Editing a nanobody against a DUF1273 domain-containing protein

The target is a DUF1273 domain-containing protein from an unclassified Pseudoflavonifractor.

Target sequence: MSDFSSVESKVEQLISTLLTHHQHVDFLVGRNGDFDLLVTAAIKRWQSQTHSDACSLIWMLPYPTAELQTHLFDFEAYYDDIEVCQTAAQAHPKQAFQIRNREMVERSNLVVFYVAHSHGGAYQTLCYARKRGKALVNLAFPE

Starting nanobody, numbered sequentially along the chain: QVQLQESGGGLVQAGGSLRLSCAASGNISIRRAVGWYRQAPGKEREFVAAILRKDDAIYADSVKGRFTISRDNAKNTVYLQMNSLKPEDTAVYYCASEGYKYWGQGTQVTVSS

Structure prediction before any mutation:
């Protein structure tokens, strides 16, 4: 990402808007890049500042990663829930993250991206979301 | 003061089964994540299995399909069912609750070939 501050502001505005219009929001997140971590941190700040349980921060993994196994209790305390995508866990390792990403898309009412380039895993997931007719927002471009 | 107690260890032949228990007492709750770890002599402690707050279970690759973790909230106890045991499962097994603040004393599991 070329501008954390601008993207961070967009993410915070989106979180605020969603939680103004909905009684509860589940945020399904990964840990696969800077955008995932930026979004996660913004949600945690919102939870800390508001002391509200109006949203749940859910980390979805394709399989129990070494990172999770090593830091289990830190992650258990940080996230409201940790889920393993069983379909991804049973698949070939080369396909596991894409299967997890597709499951996140299928479960979501809105999919939020930061995709500036026409390549890579995030781009493939955006294309999948469009093909499936899912509501989506790409924060790499002005709305 | 000890607030987690492992039990159920012992000597078993390869292919056999054991069930370990991790009983919590005092103010310790097992309704959040509880993990099982093991340490063989001269080796680092390694992750075995954990049960998360929504009862999702995660397993190390070396035990997946052979071990099953479960929780009984009424008894404040977590169980590790160990089937198809192998000599490489020989270790002291420890349970731990959230934050590594509460550890049991360990229970010895020895699998003879």
């Amino acid at each position: 990402m070329s501008d954390f501050s601008s993207v961070e502001s967009k993410v915070e505005q989106l979180i605020s808007t969603l939680l103004t219009h909905h009684q509860h929001v589940d945020f399904l997140v990964g840990r696969n890049g800077d955008f995932d971590l930026l979004v996660t941190a913004a949600i945690k700040r919102w939870q800390s500042q508001t002391h509200s349980d109006a949203c749940s921060l859910i980390w979805m993994l394709p399989y129990p990663t070494a990172e999770l196994q090593t830091h289990l209790f830190d992650f258990e305390a940080y996230y409201d829930d940790i889920e393993v995508c069983q379909t991804a866990a049973q698949a070939h390792p080369k396909q596991a993250f894409q299967i997890r990403n597709r499951e996140m898309v299928e479960r979501s009412n809105l999919v939020v991206f930061y995709v500036a380039h026409s390549h890579g895993g995030a781009y493939q997931t955006l294309c999948y979301a469009r093909k499936r007719g899912k509501a989506l927002v790409n924060l790499a471009f002005p709305e | 003061q000890v607030q987690l107690q492992e039990s159920g260890g012992g000597l078993v032949q390869a292919g056999g089964s054991l069930r370990l228990s991790c009983a919590a007492s005092g103010n310790i709750s097992i309704r959040r994540a509880v993990g099982w770890y093991r340490q063989a002599p001269g080796k680092e402690r390694e992750f075995v299995a954990a049960i998360l707050r929504k009862d999702d279970a995660i397993y190390a690759d070396s035990v997946k399909g052979r071990f099953t973790i479960s929780r009984d909230n009424a008894k404040n106890t977590v169980y590790l069912q160990m089937n198809s045991l192998k000599p490489e499962d020989t270790a002291v097994y420890y349970c731990a609750s959230e934050g590594y603040k509460y550890w049991g004393q360990g229970t010895q599991v020895t699998v003879s070939s």

All structures and effects on binding described here are computed predictions, not laboratory measurements.

Round 1 makes two edits to the binder, I58Y in CDR2 and Y100R in CDR3. Ile58 rests against the target's Pro64 and Leu68, and Tyr100 against its Phe73. The predicted effect on binding is strongly unfavorable, so the starting design remains the parent sequence. The variant cannot be placed reliably on the target, which leaves no new contacts to read. Tyrosine may be too bulky for the isoleucine's spot, or the aromatic ring at 100 may be missed, but the two effects cannot be separated.

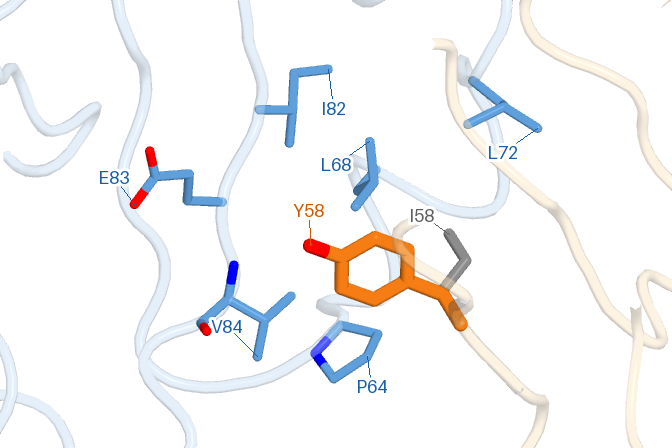
I58Y laid onto the parent's pose, with the old side chain gray, the new one orange and target residues, including Pro64 and Leu68, blue. Here and below, any dashes link polar atoms that lie close in one sampled model; the text follows the consensus of the predictions, so the two can differ.

Round 2 tries V34S in CDR1, where the valine only grazes target Phe73. Taken alone, this variant is predicted to bind less tightly than the parent sequence, and it is dropped. Its position on the target is uncertain. Residue 34 usually points into a nanobody's core, so a small polar serine probably removes support from beneath the loop.

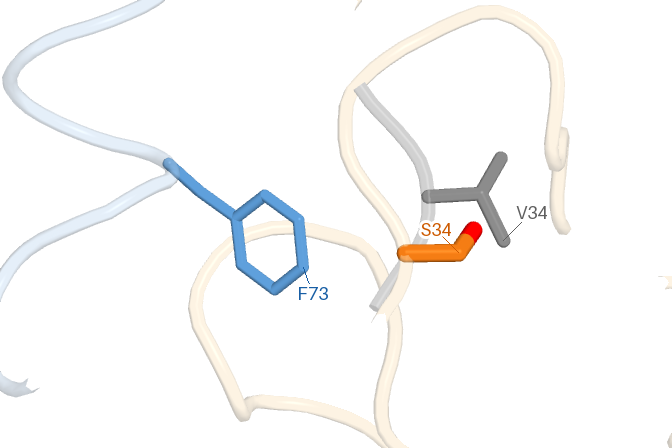
V34S, shown with target Phe73.

Round 3 makes R32T, also in CDR1. Arg32 forms a salt bridge with target Glu76 and a hydrogen bond to that residue's backbone. Relative to the parent sequence, the edit weakens the modelled association and is not kept. No dependable complex emerges, but threonine is short and uncharged, so losing the pairing with Glu76 is the likely cost.

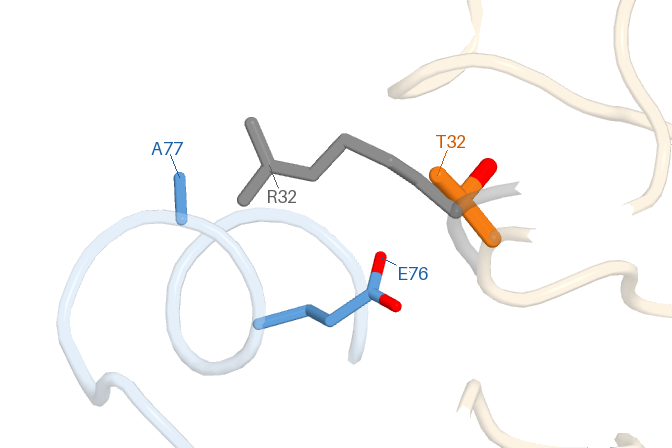
R32T, shown with target Glu76 and Ala77.

Round 4 combines R32H, R53K, I58V and Y100R. In the binder, Arg32 and the CDR2 residue Arg53 both engage the charge and backbone of target Glu76, while Ile58 covers target Pro64 and Leu68 and Tyr100 meets target Phe73. The computed call is unfavorable, and the parent sequence stands. There is no trustworthy geometry to inspect. A mostly neutral histidine at 32 could suffer as threonine does, although any of the four edits may contribute.

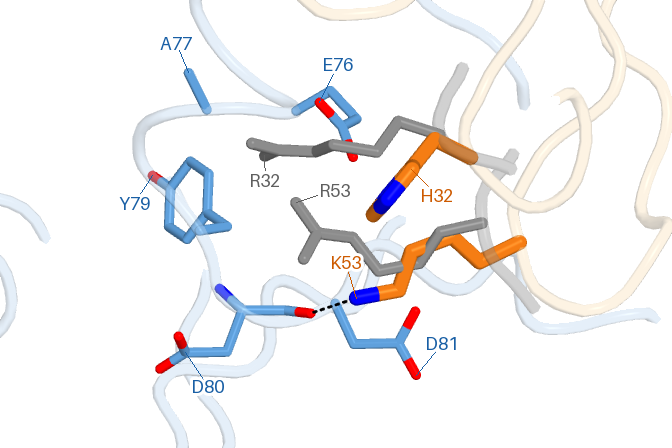
R53K and R32H, with target residues including Glu76, Asp80 and Asp81.

Round 5 pairs Y59F in CDR2 with E98N in CDR3. Tyr59 only brushes the target's Gln69, as Glu98 does its Phe73. By prediction, the variant may well bind about as tightly as the parent sequence, which is retained. Phe59 keeps the light touch, and Asn98 has no lasting contact. Binder Arg53 gains a salt bridge to target Asp81 but loses its hydrogen bond to the Glu76 backbone. Binder Lys54 picks up target Glu83, and binder Ala33 comes off Phe73. These trades may simply cancel.

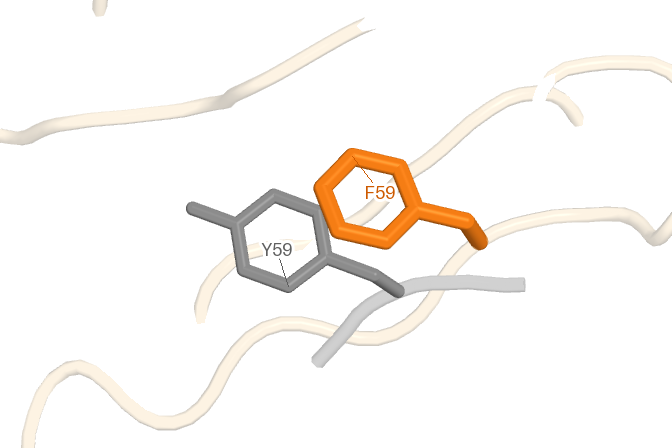
Y59F, with no target residue near enough to be drawn.

Round 6 introduces A96M and K101R in CDR3. Ala96 sits against target Phe73, whereas Lys101 has no consistent partner. Together the edits strengthen the predicted association, and the variant becomes the parent sequence. Met96 still meets Phe73. Arg101 now lies against that residue, hydrogen-bonds to its backbone and forms a salt bridge with target Asp74, while binder Glu98 replaces Tyr100 on Phe73. Arginine's flat, charged end plausibly suits an aromatic ring beside an acid, and methionine offers more nonpolar surface, but neither edit is tested alone.

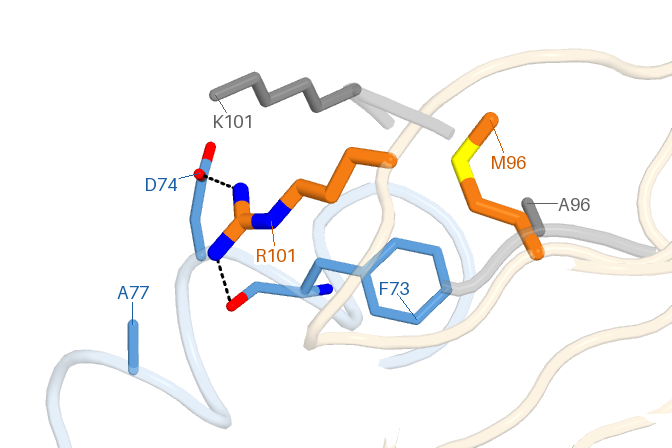
K101R and A96M, shown with target Phe73, Asp74 and Ala77.

Round 7 makes E98G, removing the binder side chain that now leans on target Phe73. The predicted effect on binding is favorable, and the edit is carried forward. Gly98 only skims target Phe73 and Glu76. Binder Arg32 settles against Glu76, though it and Arg101 both lose their hydrogen bonds to the target backbone. The contacts alone do not explain the gain. Removing a negative charge near an acidic helix may help, but E98N also removes it in the neutral round 5. Glycine's size or flexibility may therefore matter, as may the different background.

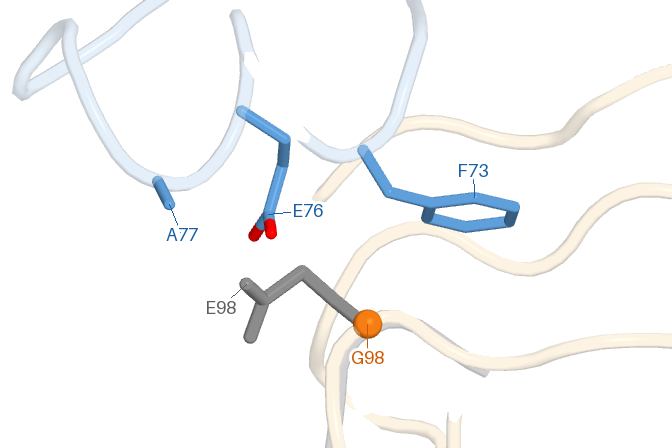
E98G, shown with target Phe73, Glu76 and Ala77.

Round 8 brings together R32K, L52W, I58T and R101W. Arg32 pairs with target Glu76, Leu52 in CDR2 lightly meets target Leu72 and Ile82, Ile58 covers target Pro64 and Leu68, and Arg101 holds target Phe73 and Asp74. This variant is expected to bind far less tightly than the parent sequence and is discarded. It finds no convincing placement. Losing the charge at 101, crowding position 52, making 58 more polar and swapping out the arginine at 32 are all possible causes.

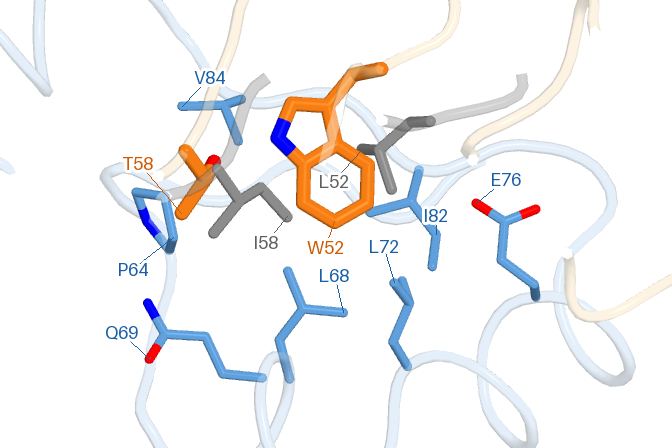
L52W and I58T, with target residues including Pro64, Leu68, Leu72 and Ile82.

Round 9 tests V34A, at the CDR1 valine that just reaches target Phe73. Relative to the parent sequence, the modelled association weakens, so valine stays. Ala34 makes no persistent contact. Binder Arg32 trades its packing on target Glu76 for hydrogen bonds to the backbone of Glu76, Tyr79 and Asp80. Binder Arg53 loses its salt bridge to Glu76, and Lys54 its packing on target Asp81. Since serine and alanine both do worse, valine's bulk probably holds the neighboring loops in place, and the added hydrogen bonds do not compensate.

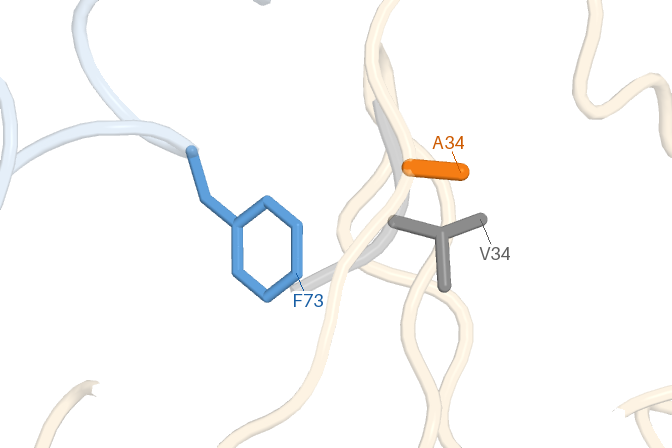
V34A, shown with target Phe73.

Round 10 combines A33V in CDR1 with R53K, D55G and A57G in CDR2. Ala33 touches target Glu76 and Arg53 forms a salt bridge with it, while Asp55 and Ala57 have no regular contact. The computed call is favorable, and all four edits enter the parent sequence. Val33 spans target Leu72, Phe73 and Glu76, and its backbone hydrogen-bonds to Glu76. Lys53 lies along Glu76 and bonds to the backbone of target Asp80. Binder Lys54 gains packing on target Glu83, and the backbone of binder Tyr59 bonds to target Gln69. Valine may fill the space against the helix better, and shedding Asp55 may suit the acidic surface, but the credit belongs to the group.

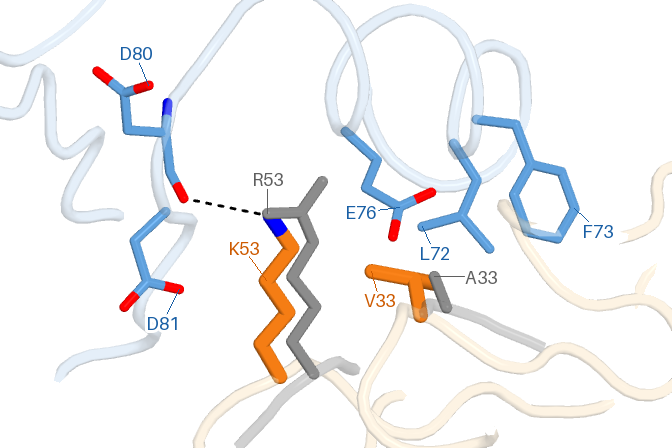
A33V and R53K, shown with target Leu72, Phe73, Glu76, Asp80 and Asp81.

Round 11 makes V33K and I58L. Val33 sits on the target's Leu72, Phe73 and Glu76, and Ile58 on its Pro64 and Leu68. The variant is predicted to bind much less tightly than the parent sequence and is set aside. Its arrangement on the target is unresolved. Lysine may force a long, charged chain into a snug, largely nonpolar site, even with Glu76 nearby, and leucine's different branching could also cost something.

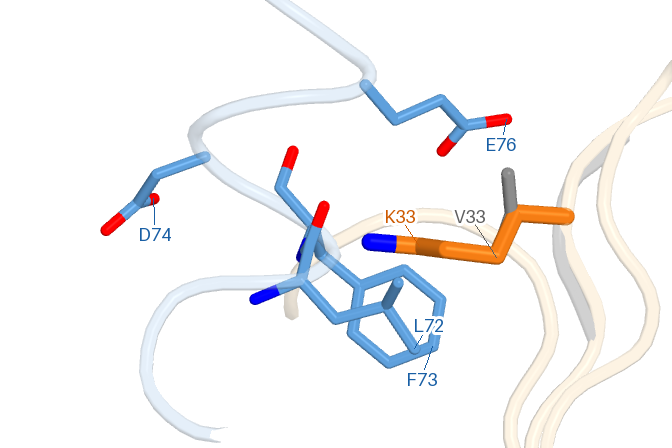
V33K laid onto the parent's pose, with target Leu72, Phe73, Asp74 and Glu76.

Round 12 tries Y59W in CDR2, where Tyr59 hydrogen-bonds to target Gln69 through its own backbone. The edit leaves the predicted association essentially unaltered and is not adopted. Trp59 makes the same bond. A main-chain contact presumably cares little which aromatic ring is attached, which also fits the phenylalanine in round 5.

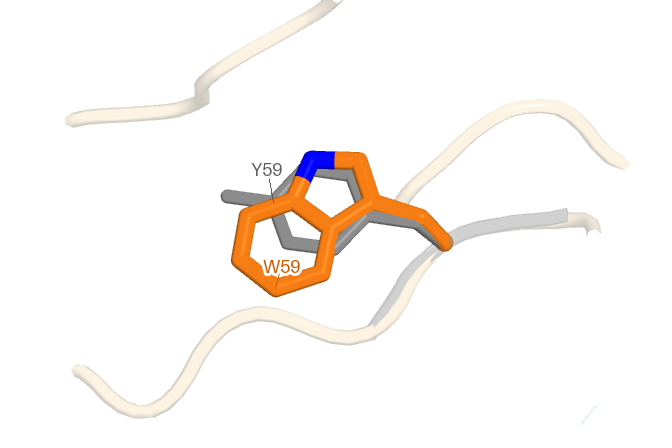
Y59W, with no target residue close enough to appear.

Round 13 makes S97V in CDR3, where the serine has only a glancing contact with target Phe73. The predicted effect on binding is favorable, and Val97 joins the parent sequence. Its contact with Phe73 is just as marginal. Binder Arg32 and Lys53 lose their packing on target Glu76, and Val33 loses its hydrogen bond there, so the contacts do not account for the improvement. One possibility is that valine, which favors strand conformations, steadies the base of CDR3.

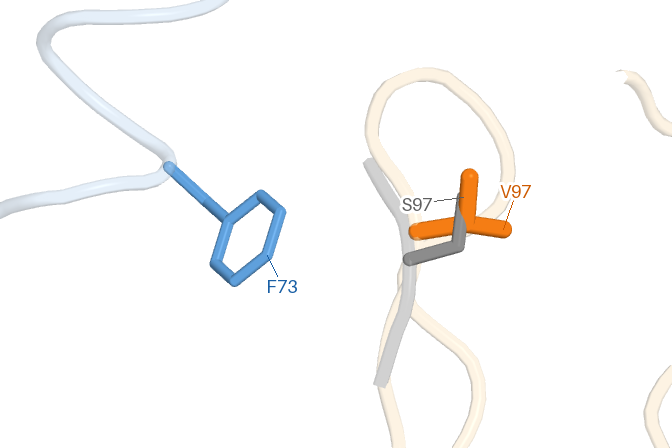
S97V, shown with target Phe73.

Round 14 combines V33I, G35P, K54L and V97W. Val33 lies against target Leu72, Phe73 and Glu76, while Gly35 in CDR1 and Val97 both graze Phe73. Lys54 forms a salt bridge with target Glu83, close to the like charge of target Arg107. The variant is expected to bind far less tightly than the parent sequence, and none of its edits is kept. No reliable complex is available to interpret. Proline may distort the strand at 35, the larger side chains may crowd Phe73, and leucine cannot pair with Glu83.

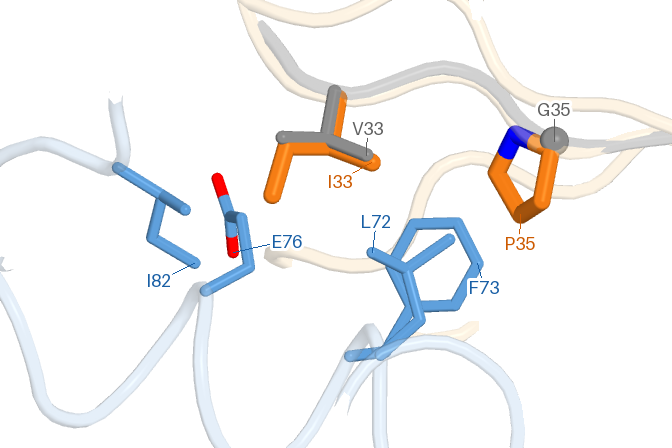
V33I and G35P laid onto the parent's pose, with target Leu72, Phe73, Glu76 and Ile82.

Round 15 pairs K54Y with D56S in CDR2. Lys54 holds target Glu83 near Arg107, and Asp56 hydrogen-bonds to target Gln86. Relative to the parent sequence, the modelled association weakens, and both edits are dropped. Tyr54 rests on target Asp81 and Glu83 and hydrogen-bonds to Asp81, while binder Lys53 loses its packing there. Ser56 only brushes target Val84 and Gln86. The lost salt bridge and Gln86 bond probably outweigh the new contacts and any relief of repulsion from Arg107.

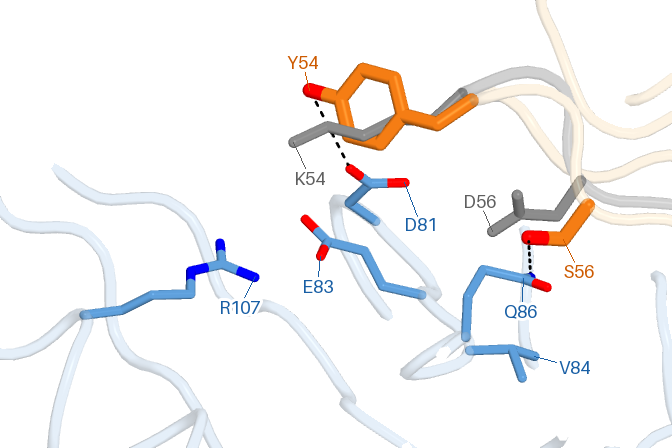
K54Y and D56S, shown with target Asp81, Glu83, Val84, Gln86 and Arg107.

The best design overall is the one from round 13, carrying A33V, R53K, D55G, A57G, A96M, S97V, E98G and K101R. It is predicted to bind far better than the start, and its interface is modelled with confidence.

Final sequence: QVQLQESGGGLVQAGGSLRLSCAASGNISIRRVVGWYRQAPGKEREFVAAILKKGDGIYADSVKGRFTISRDNAKNTVYLQMNSLKPEDTAVYYCMVGGYRYWGQGTQVTVSS

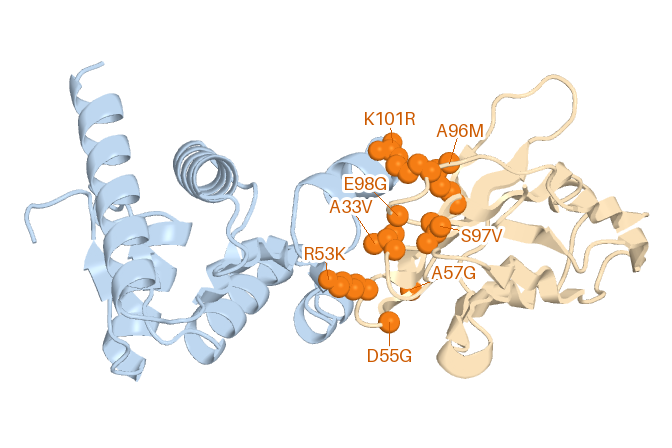
The whole final complex, with the target pale blue, the binder pale orange and side chains that differ from the start as orange spheres.

The predictions favor a binder that covers the target's nonpolar helical surface and meets the surrounding acids with positive charge. Target Phe73 is the center, surrounded by binder Val33, Met96, Arg101 and the framework residue Tyr37. Alongside, binder Phe47 rests on target Gln69, Leu52 on target Ile82, and Ile58 on target Pro64 and Leu68. Long basic side chains suit the rim, with Arg32 for target Glu76, Arg101 for Asp74, Lys54 for Glu83 and Lys53 near Asp80 and Asp81. Binder Asp56 adds a hydrogen bond to target Gln86. Behind these contacts, the predictions favor valine at binder positions 34 and 97 and glycine at 98, while 59 tolerates other aromatic rings.

The clearest things to avoid are shrinking binder Val34 and replacing Arg32 with a short, neutral residue, since single edits predict weaker binding for both. The predictions also disfavor replacing Ile58, giving up Lys54, Asp56 or Arg101, and introducing lysine at 33, proline at 35 or tryptophan at 52 or 97, although those warnings rest on variants with several edits at once.